# Fitting a minibinder to the loops of an HNH domain protein

The surface this binder covers is made of loops. It belongs to an HNH domain-containing protein from Eubacteriales, and it offers positively charged arginines, tyrosine rings, aliphatic side chains and exposed backbone.

Target sequence: MARSIMQVGRYCYICKKEYNLYTTTNLEEHHVFGGPLRSLSEHYGLKVYLCHRHHNEPPTGVHFDATARWRLERDAKRAFDQRHGAGMLDKLIKKVQEDKADAV

The binder has 91 residues and meets these loops mainly through its second and third helices.

Starting binder: SRLVRELLKSVRNAKGISEATRQELLNVINQNKEYAEEEPEVKMEFIELIIGVIKNLIQSGKFDSKEANKIIKKLKKAKKKQFRKFLKMLQ

Predicted structure:
Amino acid sequence: MARSIMQVGRYCYICKKEYNLYTTTNLEEHHVFGGPLRSLSEHYGLKVYLCHRHHNEPPTGVHFDATARWRLERDAKRAFDQRHGAGMLDKLIKKVQEDKADAV
Amino acid sequence: SRLVRELLKSVRNAKGISEATRQELLNVINQNKEYAEEEPEVKMEFIELIIGVIKNLIQSGKFDSKEANKIIKKLKKAKKKQFRKFLKMLQ
């Protein structure tokens, strides 16, 4: 399994970003791009740890908060493109989606 | 690494902390110890994580502040050393 490129250490990413708080308990790994893109997220380390409150608890959990999801995607894109070149995550996602659309 | 060994020793020997809380802190250190072997900027992030966890324990009353601050002081010194290494690498 690849190491995250979005954070150093095992703590809730959102707690740290929003509140400058290191929450280290009840963590679940969250792949920023899910579904057909989950393998891409795993391979390139586009994943974070989230506590229960920010993972799957209303109203702030990423399953219930589109803004939180957008911020994670933005941060993942920045991290990826810093390592691989400007615009490269968008190109890779487009390629994966095209390949999926061509599959039976 | 020398940083992780000394940190674990300090936590094992610390006063003003329950055994349950001590084990919780040791677990956090061990779960993240691979980052203590990395470049100075990554090592600094590891140090900040551990300081943050200890500060949480002080704030929640789980770790006596006087005793906890002894460990934090050592960690801040270690972080300063890594910051100097980081700056040297930029030259």

Every structure and binding outcome here comes from computation rather than experiment. Each round makes replacements in the binder and compares the variant with the current lead, the best design so far.

## Round 1: E24Y

Is binding better after E24Y, or not?

Result: Not better; predicted binding is about the same. Glu24, on helix 2, only grazes the target's Thr25. Tyrosine rests against that residue and hydrogen-bonds to target Thr24, but the added contact brings no clear gain. The starting design remains the current lead.

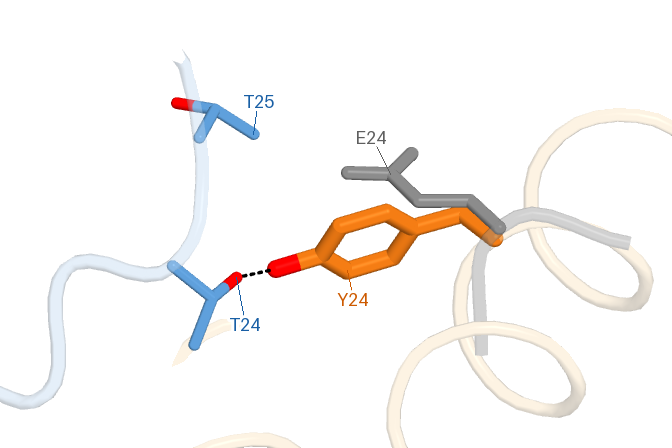
E24Y beside target Thr24 and Thr25, with the old side chain gray, the new one orange and target residues blue. Throughout, dashed lines are the polar contacts of just the one model drawn; only those that persist from model to model count as bonds in the text.

## Round 2: N32S and E48I

Do N32S and E48I make the binder stick better?

Result: No, predicted binding is far worse. Asn32 on helix 2 hydrogen-bonds to the backbone of target Arg10, while Glu48 on helix 3 brushes target Tyr22. The variant cannot be placed reliably. Serine may be too short to keep the bond, though either replacement could be responsible.

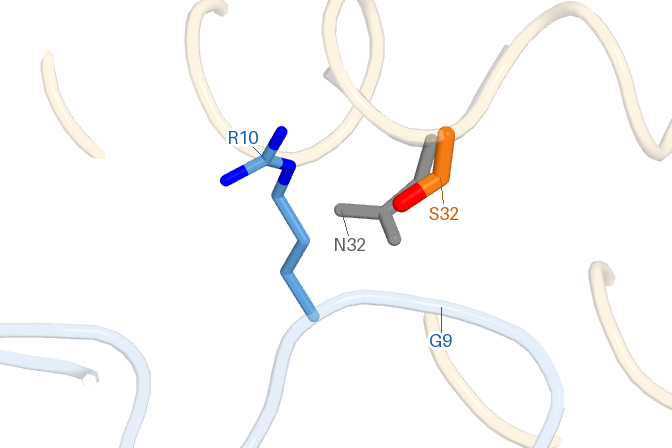
N32S beside target Gly9 and Arg10.

## Round 3: Q31F and L49G

After Q31F and L49G, does the binder attach better than before?

Result: No, it is predicted to attach far less well. Gln31 on helix 2 skims target Arg10, and Leu49 on helix 3 sits against target Tyr11 and Tyr22. The variant has no dependable binding position. Glycine removes a hydrophobic side chain and can loosen a helix, a plausible cause that cannot be separated from Q31F.

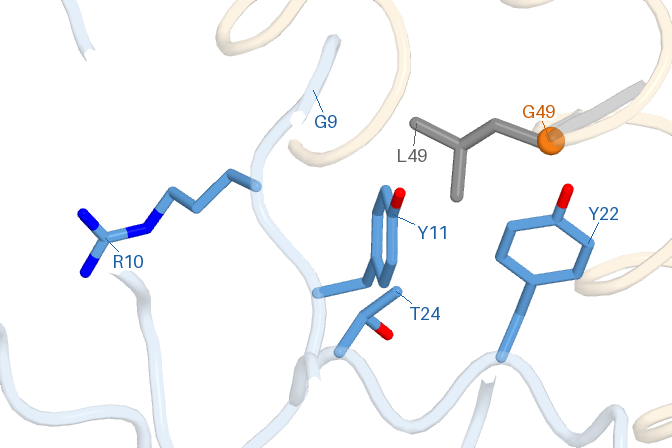
L49G laid onto the earlier design's pose, near target Tyr11 and Tyr22.

## Round 4: E24N and N56V

After E24N and N56V, how well does the binder bind?

Result: Less well, by prediction. In the current lead, Glu24 makes only glancing contact with target Thr25, whereas Asn56 on helix 3 hydrogen-bonds to the backbone of target Tyr22. A valine side chain cannot make that bond, which may explain the decline, but the variant's placement is uncertain and neither replacement is tested alone.

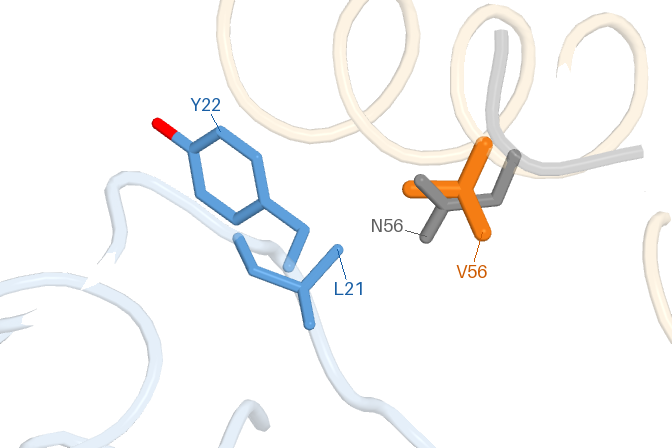
N56V beside target Leu21 and Tyr22.

## Round 5: Q31E and L49F

Is binding better after Q31E and L49F, or not?

Result: Better, the prediction says. Phe49 keeps leucine's contacts with target Tyr11 and Tyr22 and extends to Gly9 and Thr24. Glu31, like glutamine, only skims target Arg10, but it puts a negative charge near that positive side chain. Broader packing or charge attraction could be helping. Both replacements enter the current lead.

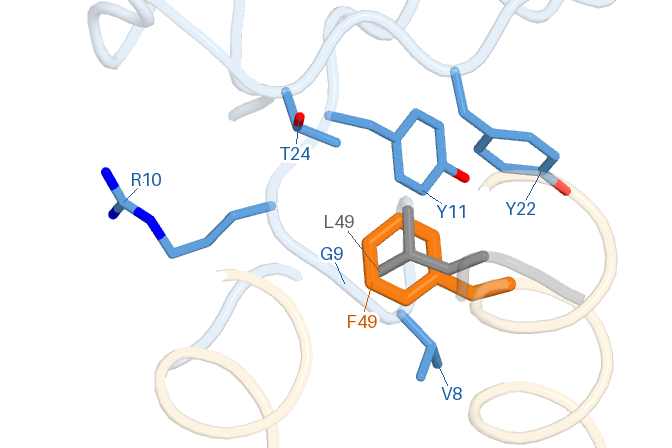
L49F among target Gly9, Tyr11, Tyr22 and Thr24.

## Round 6: N56Q

Does N56Q make the binder stick better?

Result: Yes, it improves predicted binding. In the current lead, Asn56 touches target Leu21 and hydrogen-bonds to the backbone of target Tyr22. Glutamine preserves both interactions and also lies against Tyr22. Its extra methylene seems to add packing while keeping the amide within bonding reach. N56Q is carried forward.

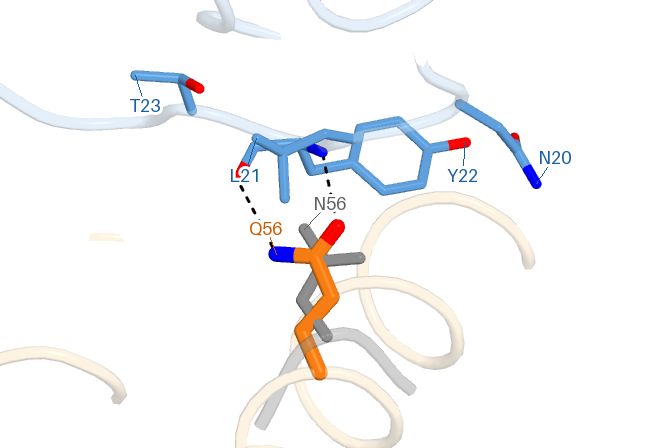
N56Q beside target Leu21 and Tyr22.

## Round 7: E45D and F46R

With E45D and F46R, does the binder attach better?

Result: No, it is expected to attach less well. On helix 3, Asp45 retains glutamate's contact with target Val8, and Arg46 meets that valine more fully than phenylalanine does. However, the binder's Tyr35 loses contact with target Val8 and Gly9, suggesting that the pair disturbs nearby packing.

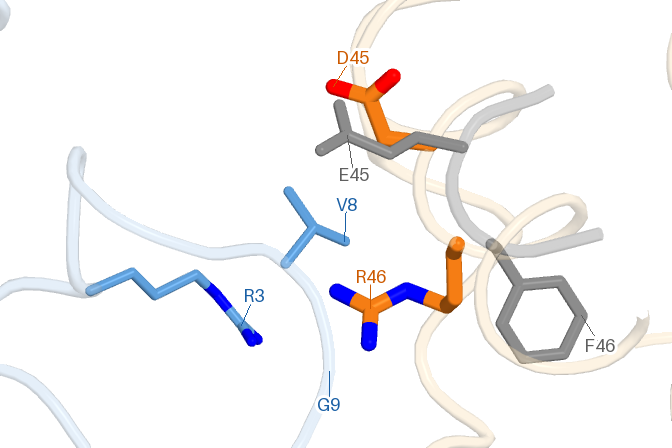
E45D and F46R near target Arg3, Val8 and Gly9.

## Round 8: E38R and Q56R

How well does the binder bind after E38R and Q56R?

Result: Far less well, according to the prediction. Glu38, in a binder loop, forms a salt bridge with target Arg3, and Gln56 holds target Leu21 and Tyr22. No trustworthy arrangement emerges for the variant. Arg38 would turn charge attraction into repulsion, and Arg56 may fit poorly where the amide sits.

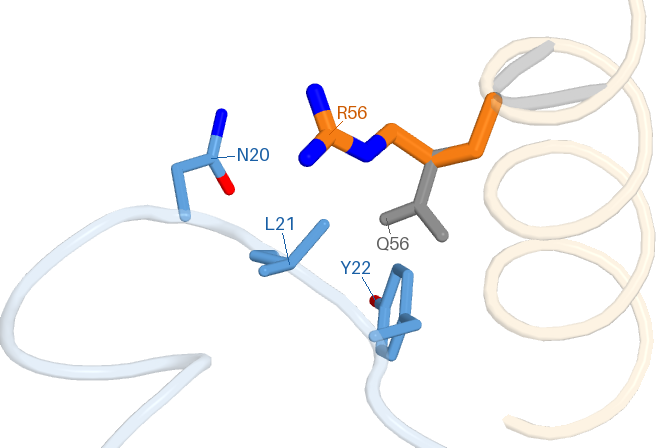
Q56R laid onto the earlier design's pose, near target Asn20, Leu21 and Tyr22.

## Round 9: V28T

Is binding better after V28T, or not?

Result: No, predicted binding is worse. Val28 on helix 2 rests against target Thr24, while threonine hardly reaches it. The two side chains are similar in shape, but threonine swaps a methyl for a hydroxyl, so this spot appears to prefer a nonpolar surface.

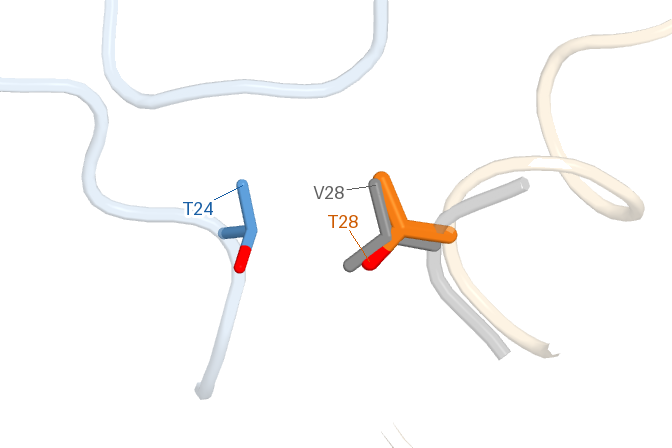
V28T beside target Thr24.

## Round 10: E34K and V53L

Do E34K and V53L help the binder stick?

Result: No, predicted binding stays roughly level. Lys34 on helix 2 gives up glutamate's salt bridge to target Arg3 and finds no lasting partner. Leu53 on helix 3 contacts target Tyr22 as valine does, and the binder's Asn32 loses contact with target Gly9. The bridge may be dispensable, unless leucine offsets its loss. Neither replacement is kept.

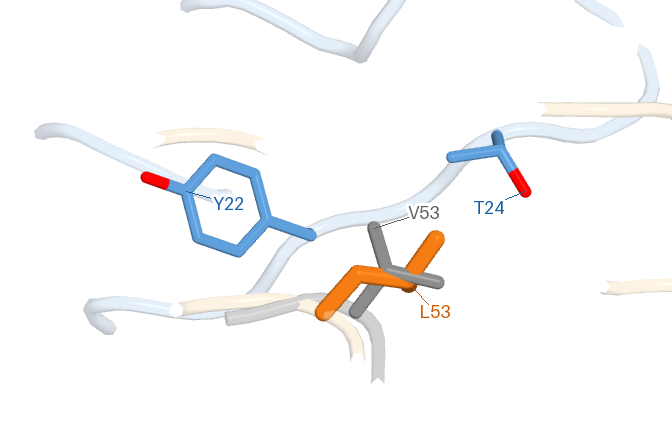
V53L near target Tyr22 and Thr24.

## Round 11: F49L and F63W

After F49L and F63W, does the binder attach better than before?

Result: Yes, it is predicted to attach better. Back as leucine, residue 49 keeps target Tyr22 but gives up Gly9, Tyr11 and Thr24, and the binder's Asn32 also loses target Gly9. Residue 63, in a binder loop, makes no consistent target contact as either phenylalanine or tryptophan.

These contacts do not explain the gain. Tryptophan might help the binder's own fold, but it is never tested alone. Both replacements pass into the current lead.

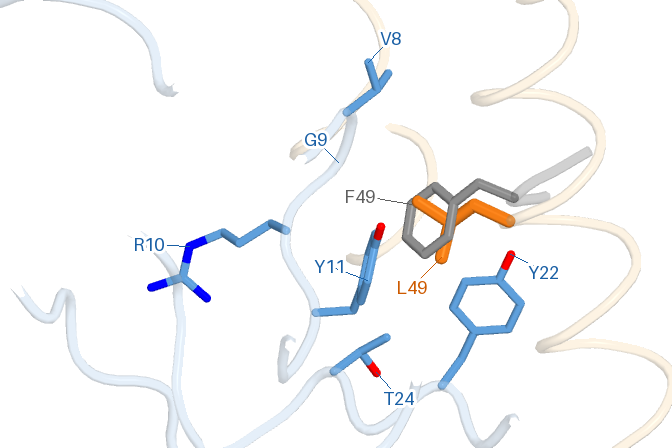
F49L among target Gly9, Tyr11, Tyr22 and Thr24.

## Round 12: G52L

After G52L, how well does the binder bind?

Result: Far less well, by prediction. Gly52 on helix 3 lies just within reach of target Tyr22, and with leucine there the binder cannot be positioned with confidence. Glycine probably leaves room for the tyrosine ring that a bulky side chain would take away.

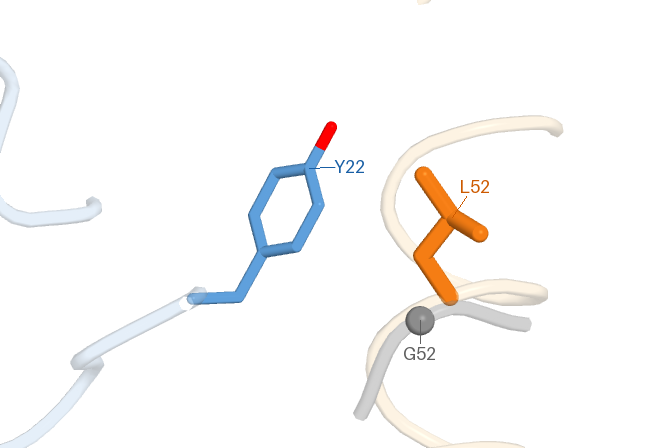
G52L beside target Tyr22.

## Round 13: E45I

Is binding better with E45I, or not?

Result: No, modelled binding is worse. Isoleucine contacts target Val8 as glutamate does, but the binder's Val42 loses its own contact with Val8. The branched side chain may crowd this neighbor on helix 3. A hydrophobic partner does not always call for a more hydrophobic replacement.

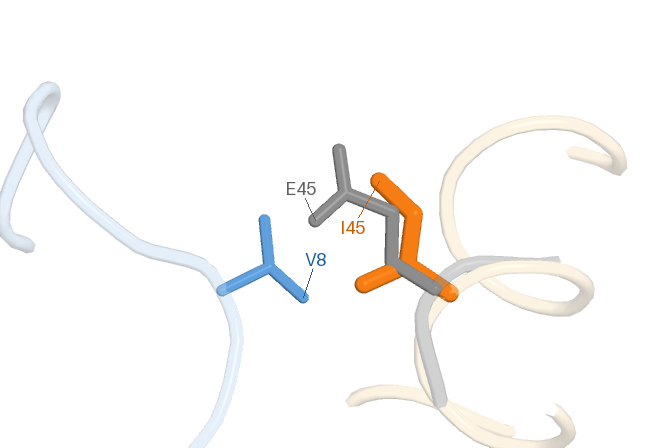
E45I beside target Val8.

## Round 14: Q56W

Does Q56W make the binder stick better?

Result: No, it makes predicted binding far worse. Tryptophan still touches target Leu21 but loses both the packing against target Tyr22 and the hydrogen bond to its backbone. A large, rigid ring apparently cannot reproduce the geometry of glutamine's flexible amide side chain.

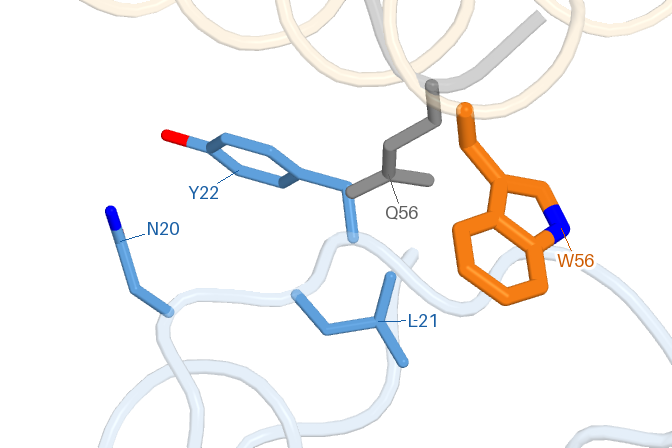
Q56W near target Asn20, Leu21 and Tyr22.

## Round 15: L49V

With L49V, does the binder attach better?

Result: No, it is expected to attach far less well. Leu49 contacts target Tyr22, and valine touches both Tyr22 and Tyr11, so the contacts alone do not account for the drop. Valine is shorter and less favorable in helices, and either property could matter.

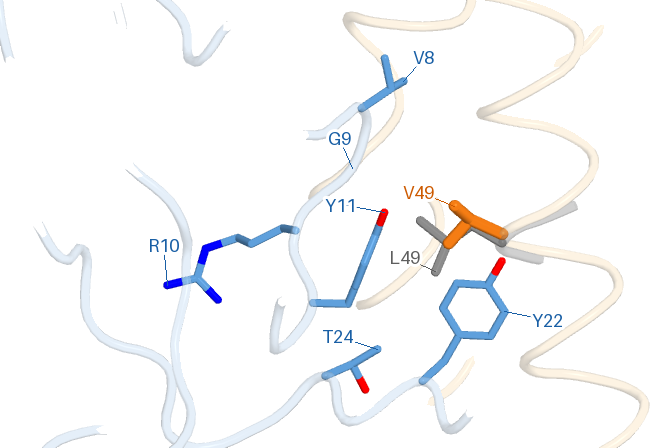
L49V near target Tyr11 and Tyr22.

## Round 16: V28H and E31Q

How well does the binder bind after V28H and E31Q?

Result: Far less well, the prediction says. His28 keeps valine's contact with target Thr24, and Gln31 meets target Arg10 more closely than glutamate does. With no contact lost, the cause may be histidine's bulk and polarity, the missing negative charge near Arg10, or both.

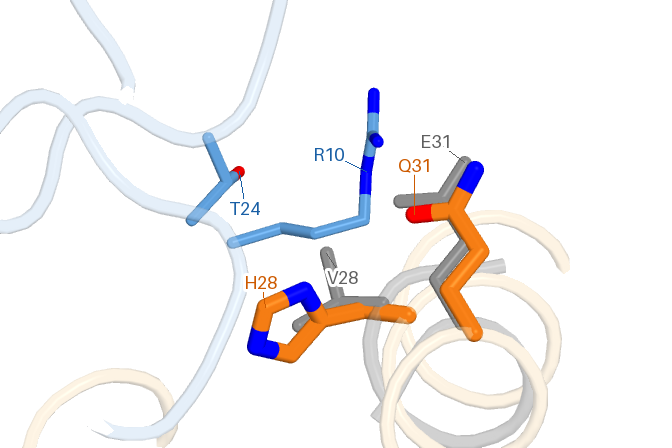
V28H and E31Q near target Arg10 and Thr24.

## Round 17: E38Q and Q56N

Is binding better after E38Q and Q56N, or not?

Result: No, predicted binding is far worse. Neutral Gln38 trades the salt bridge with target Arg3 for a faint touch. Asn56 keeps the backbone hydrogen bond to target Tyr22 but loses the packing against Leu21 and Tyr22. Round 6 suggests that the shorter amide explains part of the decline, and the lost charge probably adds to it.

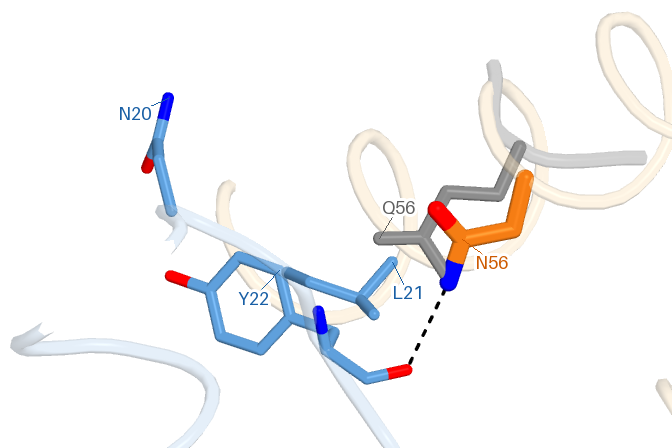
Q56N near target Asn20, Leu21 and Tyr22.

## Round 18: L49Q and I71L

Do L49Q and I71L make the binder stick better?

Result: No, computed binding is far worse. Gln49 still touches target Tyr22, while residue 71 on helix 4 has no stable target contact before or after. A polar amide may be a poor substitute for leucine against the ring, although I71L could also affect the fold.

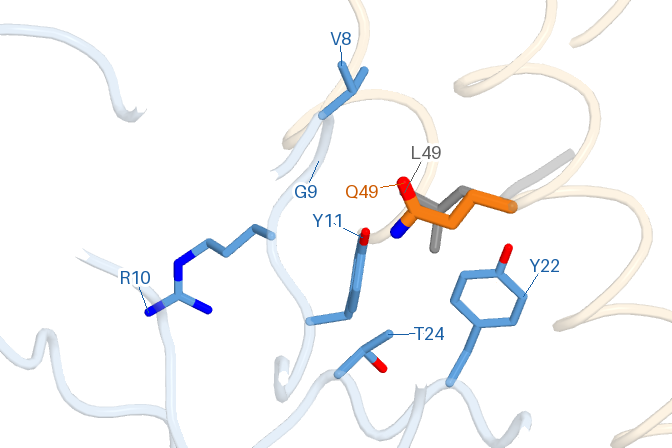
L49Q near target Tyr11 and Tyr22.

## The final design: Q31E, N56Q and F63W

The best design is the one from round 11, with far better predicted binding than the start and a confidently modelled interface. It carries Q31E, N56Q and F63W, and position 49 is leucine again.

Final binder: SRLVRELLKSVRNAKGISEATRQELLNVINENKEYAEEEPEVKMEFIELIIGVIKQLIQSGKWDSKEANKIIKKLKKAKKKQFRKFLKMLQ

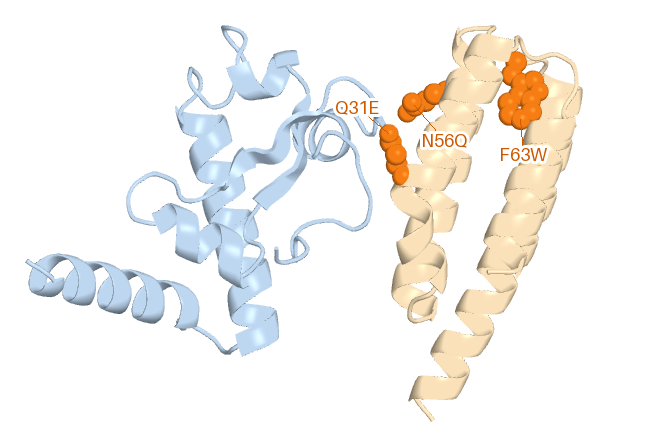
The whole final complex, with the target pale blue, the binder pale orange and the side chains that differ from the start as orange spheres.

## What this target wants from a binder

Around target Leu21 and Tyr22, the predictions favor glutamine at binder position 56, which combines packing with a backbone hydrogen bond. They also favor glycine at 52 and a sizeable hydrophobic side chain at 49. Leucine and phenylalanine both appear there in improved designs, but they are never compared in isolation.

Along the target stretch from Arg3 to Arg10, the favored binder pairs Glu38 with Arg3, bonds Asn32 to the Arg10 backbone, and gathers Tyr35, Val42 and Glu45 around Val8. Its small, nonpolar Val28 covers target Thr24. The binder's Glu31 and Trp63 belong to the best design, though their individual contributions are unresolved.

The predictions argue most directly against leucine at binder position 52, tryptophan at 56, valine at 49, isoleucine at 45 and threonine at 28. Paired replacements also caution against removing the negative charge at 38, shortening Asn32, or putting glycine or glutamine at 49. Throughout, extra contacts are no guarantee of better predicted binding: a side chain's size, polarity and effect on its neighbors appear to matter as well.